The target was a minor tail protein from an unclassified Omegavirus. Its binding site consisted mostly of loops, rich in serine, threonine and other polar residues, with a small contribution from neighboring strands.

Target sequence: MYAKFREAVLKAEVNWLTDTIRVAAIDTDDYTVNLNTHQYLGDIPSGAIVGISVNLADKSVTNGYAKAGTATLPAVTGDEFEAVVVFQHTGSSATSRLIAYVTSDMYESVTPNGSDALVIWHPNGIFRL

The starting binder, an antibody Fv: VH: QVQLVQSGAEVKKPGASVKVSCKAFGYTFINSIIHWVRQAPGQGLEWVGWIYPRNGVTNYAQKFQGRVTMTRDTSISTAYMELSRLRSDDTAVYYCARLNPDLGAFPIWGQGTMVTVSS VL: DIQMTQSPSSVSASVGDRVTIACRASESIRFDLNWYQQRPGKAPQLLIYAASTLHSGVPSRFSGSGSGTDFTLTINSLQPEDFATYYCQQAYSDSSTFGGGTKLEIK

In silico complex, binder last:
């Protein structure tokens, strides 16, 4: 998880259940994550983002886990992605807060129609506070 | 009900400044970006910029860089747009609009503020 | 900035006609395209977001299609209240850009 997200939670600036949450598919060749300093979606080079999901549905929180339904990323472009970033979508990359950097060993992804991707989370949740 | 209510019409001389207000009702003001869009008489919609009320971050269209300042007062749920060094081609209706992040669009607009710049 | 080009700039049509308005982006905006209707002297009203999703309360005679760079608004069976100006708007980038508008006039 991004350190700046942990600070935002302490300030009550993110509400997992009521905020719009999305997922960005990341080509890790083009983005070097800094969990200590990166804060907004605009900190990720636009060329590293190969797809953005629709709004996450079926969000819940249990035992400190943030949960959601399968993420759908329409029309993923470019090379395969190796990570995803969960973020609070505000309508601008300059104000959309990064939540979690999730590597491909922590989720499953499939592209059933060759262009749209599904990201399937671990049953326990996406991340734990 | 969700609505945006703007300040009244303004008449200004070239070289002056104008400050338009946009008061939000019926939603949590700091959670949504406010966009400003203008429309000169008989012309199309022109994006001016936006402000995020939570932290005051702004983004201005390049055409207005250096002349526009967007601010907010969260205690009264009000956004402001100030345009300086006015010229006659700044004559327009100025709208504020709430970005709904679930939609990625503007379902709610203010009623508009006519700013007339004449010598 | 992403440039949005609308065509035609104006169209004359009769009640009951089918009208199609095109919008082209200078680069891919995926599905992040919105349509607005503006009547004279009024603020714009949202019709369609995410290229094809009707906003609440919008009549089903309105439809949107397209992705990437080419988008279309279609109005089936025009009604008297549909004579207005229509704008597309991209929501892909941090800037918000509008098309030049299409004025729909009664024939």
């Amino acid at each position: 998880m991004y350190a700046k997200f942990r600070e935002a939670v302490l300030k009550a600036e993110v509400n997992w259940l009521t905020d719009t949450i999305r997922v960005a598919a990341i080509d890790t060749d083009d983005y070097t994550v800094n969990l200590n300093t990166h804060q907004y979606l605009g900190d990720i080079p636009s060329g590293a983002i190969v797809g953005i999901s629709v709004n996450l549905a079926d969000k819940s929180v249990t035992n400190g886990y943030a949960k959601a339904g399968t993420a759908t990323l329409p029309a993923v472009t470019g090379d395969e992605f190796e990570a995803v970033v969960v973020f609070q979508h505000t309508g601008s990359s300059a104000t959309s807060r990064l939540i979690a950097y999730v590597t491909s060993d922590m989720y499953e992804s499939v592209t059933p129609n060759g262009s749209d991707a599904l990201v399937i989370w671990h049953p326990n949740g996406i991340f734990r506070l | 009900q969700v609505q945006l209510v703007q300040s009244g019409a303004e008449v200004k001389k070239p070289g002056a400044s104008v400050k338009v207000s946009c008061k939000a009702f019926g939603y949590t003001f700091i959670n949504s970006i406010i966009h400003w869009v203008r429309q000169a008489p008989g012309q199309g919609l022109e994006w001016v910029g936006w402000i995020y009320p939570r932290n005051g971050v702004t983004n201005y269209a390049q055409k207005f860089q250096g002349r526009v300042t967007m601010t907010r007062d969260t205690s009264i749920s009000t956004a402001y747009m100030e345009l300086s060094r006015l010229r006659s081609d700044d004559t327009a209706v100025y709208y504020c609009a709430r970005l709904n992040p679930d939609l990625g669009a503007f379902p709610i607009w203010g009623q508009g503020t006519m700013v007339t710049v004449s010598s | 900035d992403i440039q949005m080009t609308q065509s035609p700039s104006s169209v004359s049509a009769s009640v009951g006609d089918r009208v199609t308005i095109a919008c082209r982006a200078s680069e891919s905006i995926r599905f992040d395209l919105n349509w607005y209707q503006q009547r004279p002297g009024k603020a714009p009203q949202l019709l369609i977001y995410a290229a094809s999703t009707l906003h609440s309360g919008v009549p089903s005679r309105f439809s949107g299609s397209g992705s990437g760079t080419d988008f279309t608004l279609t109005i089936n069976s025009l009604q008297p209240e549909d004579f207005a100006t229509y704008y597309c708007q991209q929501a892909y980038s941090d800037s918000s850009t509008f098309g030049g508008g299409t004025k729909l006039e009664i024939k």

Binder residues carry H: for the heavy chain or L: for the light chain, target residues have no prefix, and numbering is sequential along each chain. Each design was made from, and compared with, the best one so far, called the incumbent. All structures and outcomes came from computation, not laboratory measurement.

## Design 1

H:P101->Y/L:R30->A/L:D94->N seemed to diminish predicted affinity sharply. In the starting design, H:P101 in CDR-H3 rested against H89 and T90, L:D94 in CDR-L3 hydrogen-bonded to S92 and S93, and L:R30 in CDR-L1 grazed the I49–I52 stretch. The variant could not be placed reliably on the target, so its contacts offered no explanation.

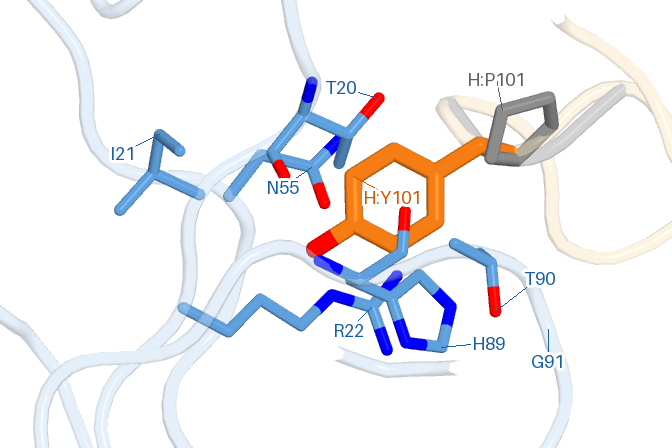
H:P101->Y overlaid on the earlier pose near H89, T90 and G91, with the old side chain gray, the new one orange and target residues blue. The close-ups each come from a single predicted structure, whose polar contacts are dashed; the discussion ignores those that don't recur across predictions.

## Design 2

With L:D32->E applied, binding was predicted to strengthen. The CDR-L1 aspartate had made no lasting contact, whereas glutamate formed a salt bridge with R22. Its extra methylene probably brought the same negative charge within reach of the arginine. This design became the incumbent.

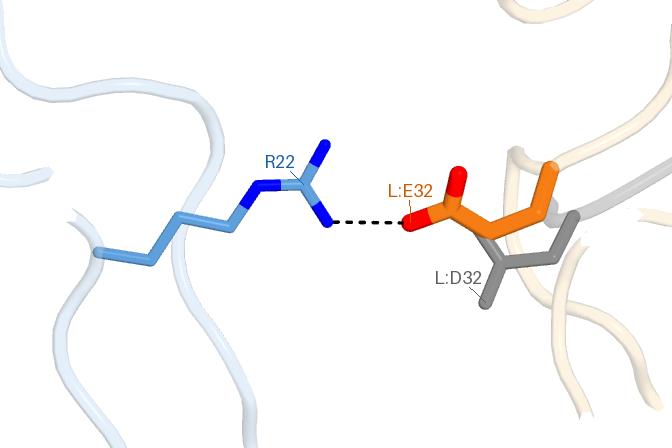
L:D32->E beside the target's R22.

## Design 3

H:P101->D/L:R30->M/L:D94->K made the binder far inferior to the incumbent in predicted binding. No dependable binding geometry emerged. A charge where proline had met H89 and T90 may have been costly, as may lysine's inability to accept hydrogen bonds from S92 and S93, but the effects could not be separated.

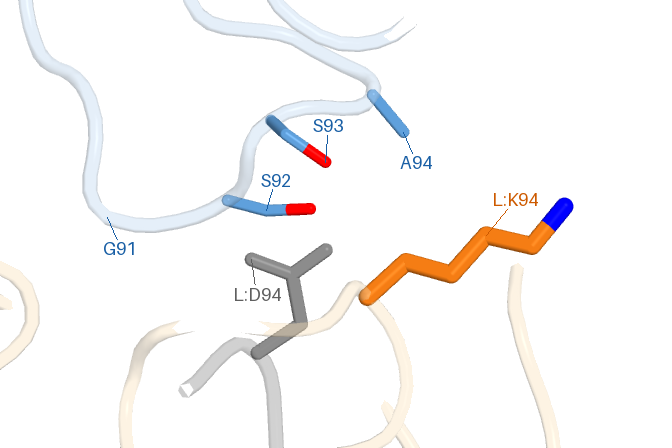
L:D94->K with the target's G91–A94 loop.

## Design 4

The L:R30->W variant was a worse predicted binder than the incumbent. Arginine had only skimmed the surface, while tryptophan lay against V50 and G51. Next door, L:F31 gained contact with S53, but H:I33 lost its packing on T90. The bulky ring may have shifted the fit at the heavy chain's expense.

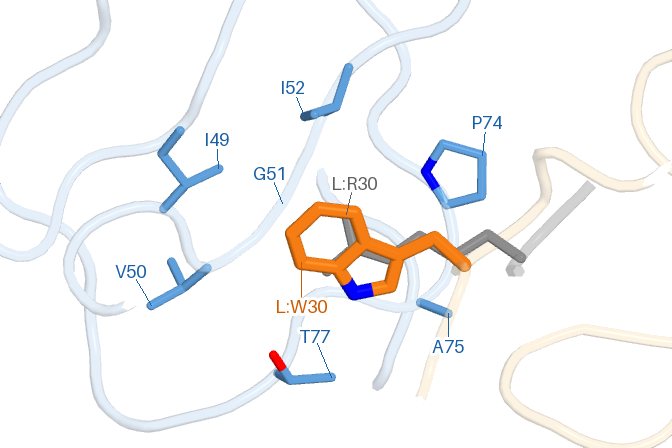
L:R30->W near the target's V50, G51 and I52.

## Design 5

H:N31->K/H:R54->L/H:P107->D appeared to enhance computed affinity. In CDR-H1, lysine formed a salt bridge with D19 where asparagine had had no stable partner. In CDR-H2, leucine only brushed E13, which arginine had packed against, and nearby H:Y52 gained contact with T90. Position H:107 made no consistent contact before or after.

The new charge pair was a plausible source of the gain, though it was not tested alone. All three edits were carried forward.

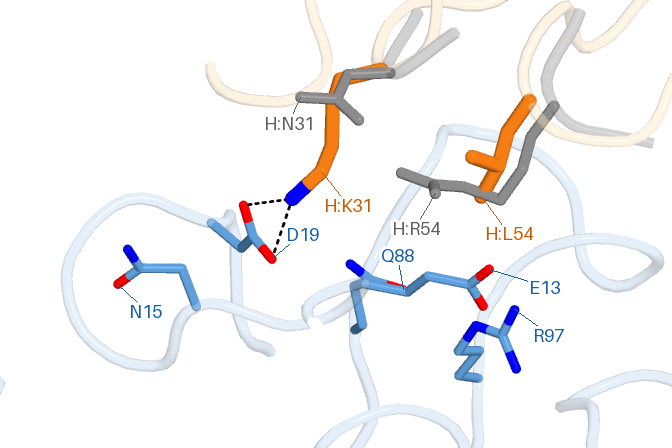
H:N31->K/H:R54->L with the target's E13, D19 and R97.

## Design 6

Under H:Y52->N/H:P101->L/L:F31->K, the hold on the target was expected to weaken greatly. H:Y52 had covered T90 and T95, H:P101 had met H89 and T90, and L:F31 had lain against S53, V54 and P74. Losing both aromatic rings probably removed useful packing, but the modelled complex was too uncertain to confirm this.

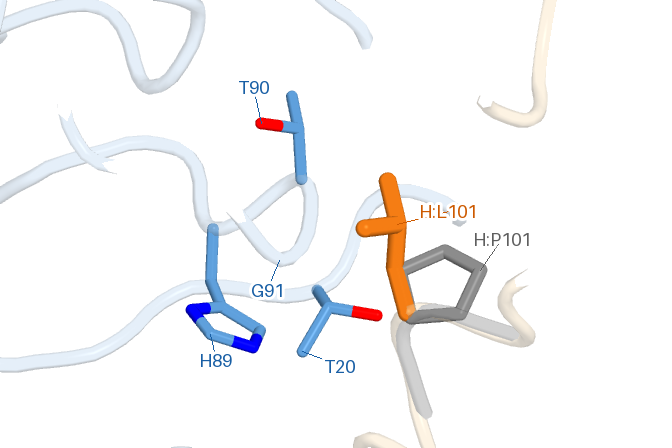
H:P101->L superimposed on the earlier pose, near the target's H89 and T90.

## Design 7

For modelled binding, H:Y52->L/L:F31->I/L:D94->H left the binder well below the incumbent. The same aromatics became branched aliphatic residues, which are hydrophobic but lack a flat face, and the carboxylate facing S92 and S93 was removed. Without a trustworthy structure, the loss could not be assigned to any one edit.

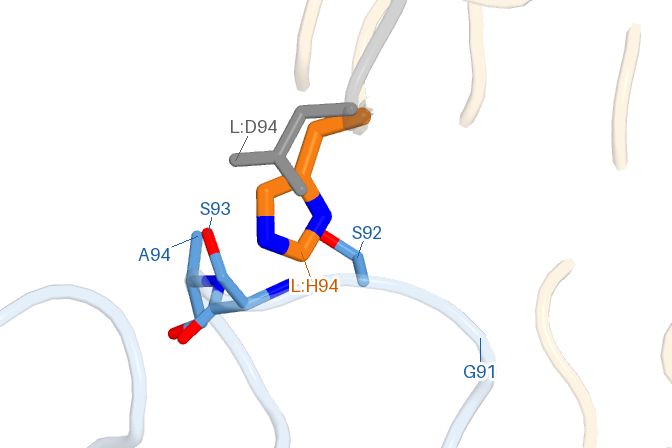
L:D94->H laid onto the earlier pose beside the target's S92 and S93.

## Design 8

The H:P101->A/H:D102->S variant was predicted to bind about as well as the incumbent, which stayed. Alanine still packed against H89 and T90. Serine kept the backbone hydrogen bonds with T20 and N55 but gave up aspartate's additional bond to T20.

Small residues thus seemed acceptable in this part of CDR-H3. Some light-chain packing and the L:E32 salt bridge with R22 also disappeared, and the contacts did not explain why that cost so little.

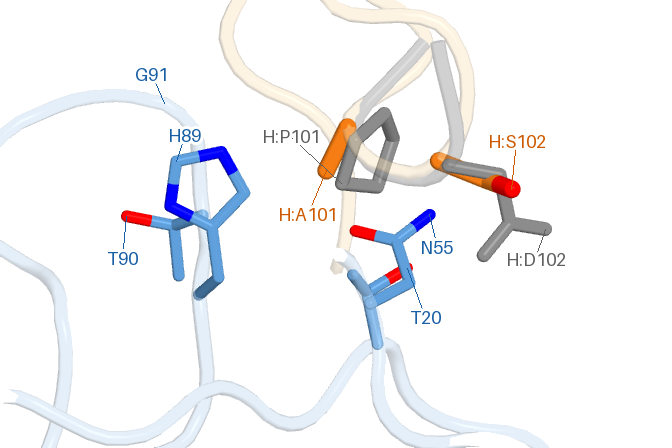
H:P101->A/H:D102->S among the target's T20, N55, H89 and T90.

## Design 9

H:D102->Y/L:R30->I/L:D94->Q seemed to cut predicted affinity severely. Each replaced residue had been hydrogen-bonding: H:D102 with T20 and N55, L:R30 with the I49 backbone, and L:D94 with S92 and S93. Disturbing them together may have been too much, although the variant had no credible placement to inspect.

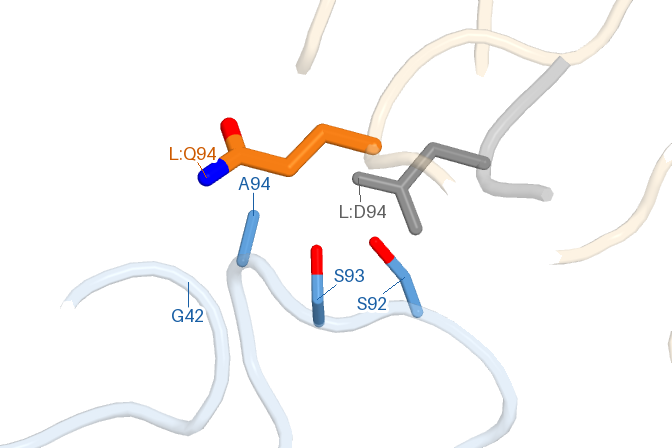
L:D94->Q near the target's S92, S93 and A94.

## Design 10

When L:D94->Y was applied, modelled binding weakened drastically. Tyrosine packed against S93 and A94, but the hydrogen bonds to S92, S93 and the S93 backbone were gone, as was L:F31's contact with V54. This single edit suggested that the serine loop needed a compact hydrogen-bond acceptor, for which a large ring was a poor substitute.

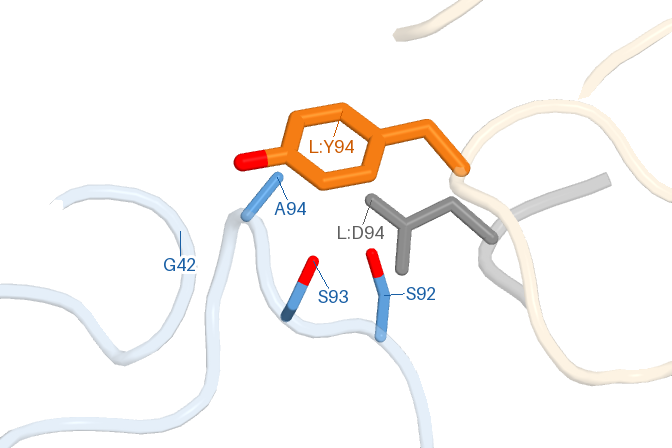
L:D94->Y alongside the target's S92, S93 and A94.

## Design 11

H:V57->K/L:R30->K/L:D94->P made the binder much inferior to the incumbent in computed affinity. H:K57 kept valine's contact with T95 and reached A94, while L:K30 lost arginine's bond to the I49 backbone. Proline, which has no polar side chain, only grazed S92–A94. The missing serine bonds echoed Design 10, though either lysine could have contributed.

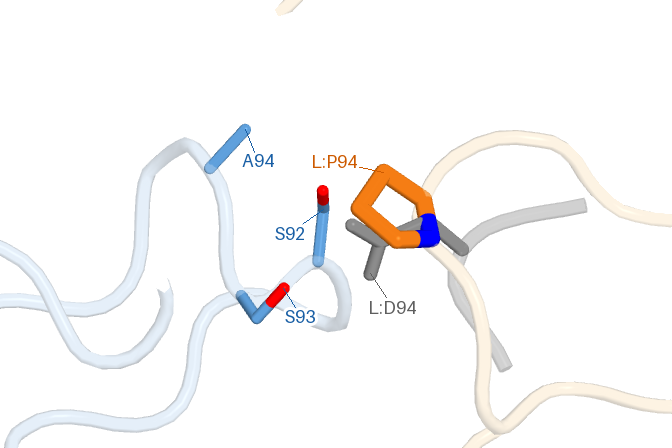
L:D94->P with the target's S92–A94 segment.

## Design 12

The H:W50->Q/H:P101->L variant was a far worse predicted binder than the incumbent. H:W50 in CDR-H2 had set its broad ring against S92 and T95, a surface glutamine would struggle to replace. Leucine may also have crowded proline's spot by H89 and T90. Both ideas stayed tentative because the variant's position on the target was unresolved.

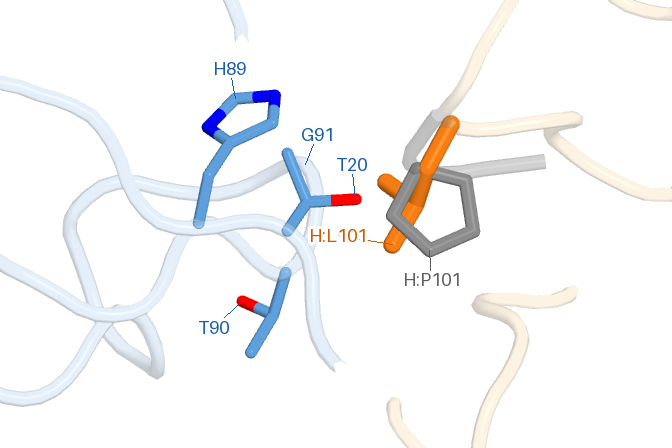
H:P101->L near the target's T20, H89, T90 and G91.

## Design 13

L:D94->N seemed to leave predicted affinity essentially intact, and the incumbent was retained. Asparagine preserved the hydrogen bonds to S92, S93 and the S93 backbone, although packing on those serines and between L:F31 and V54 dropped away. Size and hydrogen bonding apparently mattered more here than charge. In hindsight, Design 1's loss probably involved its other edits.

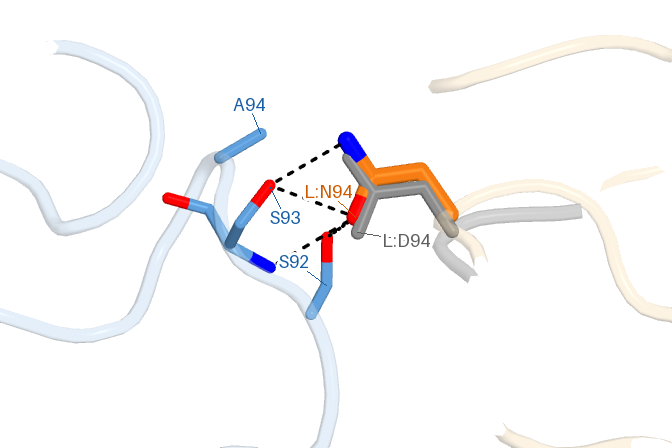
L:D94->N next to the target's S92, S93 and A94.

## Design 14

With H:K31->Y/L:R30->W/L:D94->Q in place, binding was expected to become far weaker. The edits removed the lysine paired with D19 and the arginine bonded to I49, and lengthened the side chain facing the serines. No reliable complex was obtained. Tryptophan at L:30 had already been unfavorable alone, but its share here was unknown.

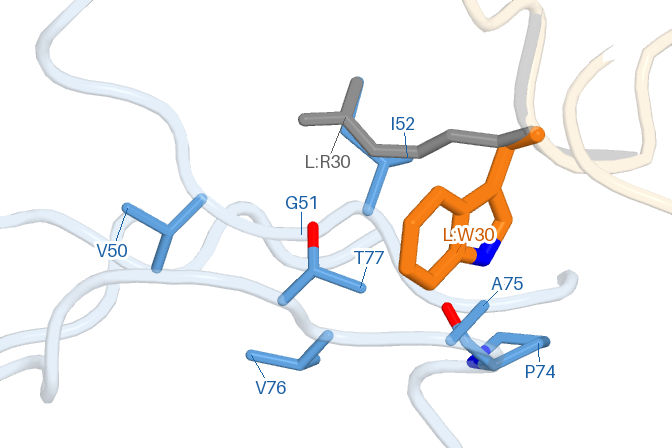
L:R30->W overlaid on the earlier pose near the target's V50–I52 and P74–T77.

## Design 15

In predicted binding, H:V57->S/H:G104->N made the binder far superior to the incumbent. Glycine in CDR-H3 had made no persistent contact, whereas asparagine hydrogen-bonded to H89. Serine at H:57 touched T95 more lightly than valine had. Elsewhere, L:F31 gained packing on I52, and H:D102 lost its backbone bond with N55.

Giving the histidine a polar partner was the likeliest explanation, though neither edit was tested separately. Both passed into the new incumbent.

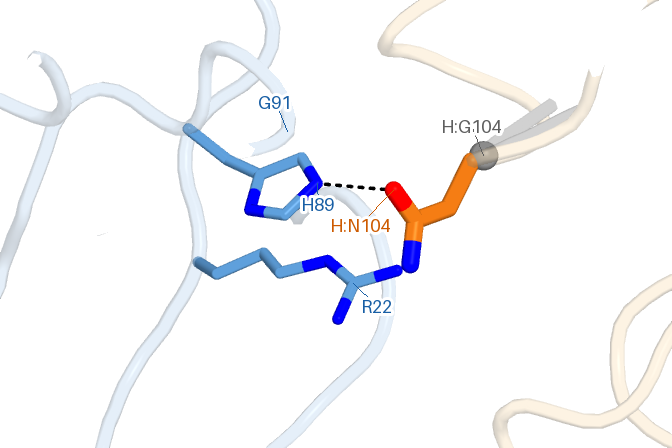
H:G104->N with the target's R22, H89 and G91.

## Design 16

The H:D102->K/L:R30->D variant was modelled as a worse binder than the incumbent. Lysine made only backbone hydrogen bonds with T20 and N55, losing those from aspartate's side chain. L:R30 had bonded to the backbone of I49 and V50, but the short aspartate, a poor partner for carbonyl oxygens, merely brushed A75. H:L99 also lost G91, and L:F31 lost I52 and V54, suggesting a wider loosening.

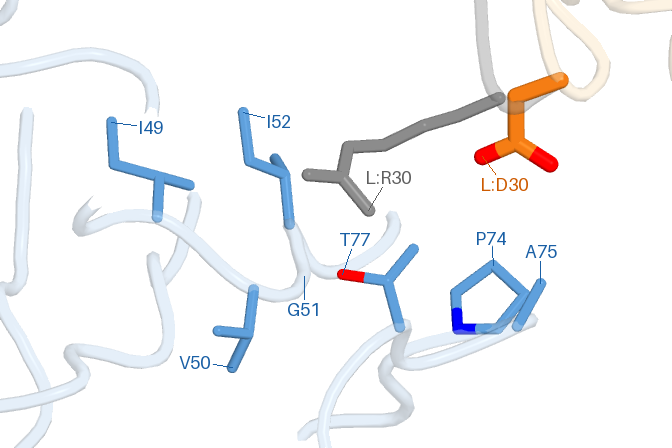
L:R30->D near the target's I49, V50 and A75.

## Design 17

H:K31->H/H:L99->Q appeared to diminish computed affinity. Lysine had engaged D19 and the E13 backbone, while the shorter, mostly neutral histidine held neither. Glutamine packed against G91 as leucine had. H:D102 regained its backbone bond with N55, and L:F31 lost I52. The broken salt bridge was the more obvious suspect, but the added polarity at H:99 could also have mattered.

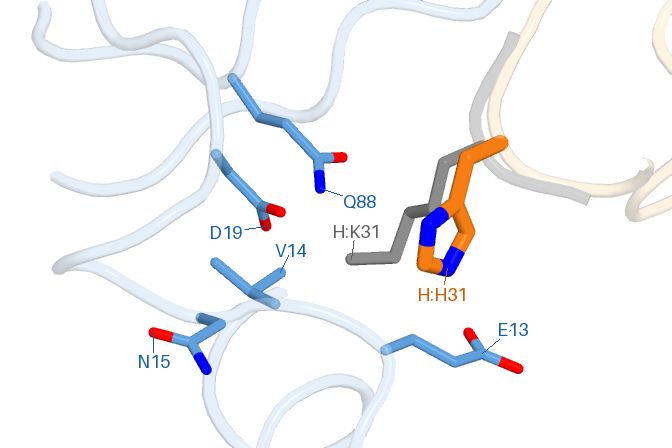
H:K31->H beside the target's E13, N15 and D19.

## The best design and what the target favored

Design 15 was the best overall, with far better predicted binding than the start. It carried H:N31->K/H:R54->L/H:V57->S/H:G104->N/H:P107->D/L:D32->E, and its interface was modelled with confidence.

Final sequence: VH: QVQLVQSGAEVKKPGASVKVSCKAFGYTFIKSIIHWVRQAPGQGLEWVGWIYPLNGSTNYAQKFQGRVTMTRDTSISTAYMELSRLRSDDTAVYYCARLNPDLNAFDIWGQGTMVTVSS VL: DIQMTQSPSSVSASVGDRVTIACRASESIRFELNWYQQRPGKAPQLLIYAASTLHSGVPSRFSGSGSGTDFTLTINSLQPEDFATYYCQQAYSDSSTFGGGTKLEIK

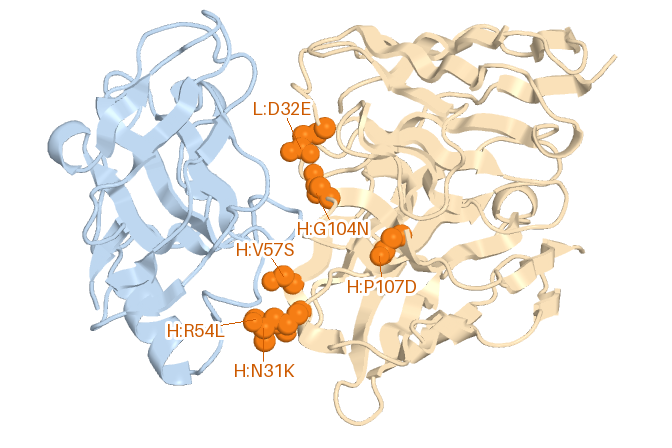
The whole final complex, with the target pale blue, the binder pale orange and side chains that differ from the start as orange spheres.

The predictions favored a binder that surrounded the target's H89–T95 loop. The clearest preference was for a short hydrogen-bond acceptor, aspartate or asparagine, at L:94 facing S92 and S93. The best design also offered H89 an asparagine at H:104, kept a small residue at H:101, and covered the loop with aromatic H:W50 and H:Y52 and aliphatic H:I33 and H:L99.

Around that loop, the predictions favored charged side chains long enough to reach their partners: glutamate at L:32 for R22, lysine at H:31 for D19, and arginine at L:30 for the backbone of I49 and V50. L:F31 supplied a ring for I52, V54 and P74, while a small polar residue at H:102 suited T20 and N55.

Single edits argued against tyrosine at L:94 and tryptophan at L:30. With less certainty, because the edits came in groups, the predictions also disfavored bulk or charge at H:101, large residues at H:102, losing the lysine at H:31, and removing the aromatic rings at H:50, H:52 and L:31.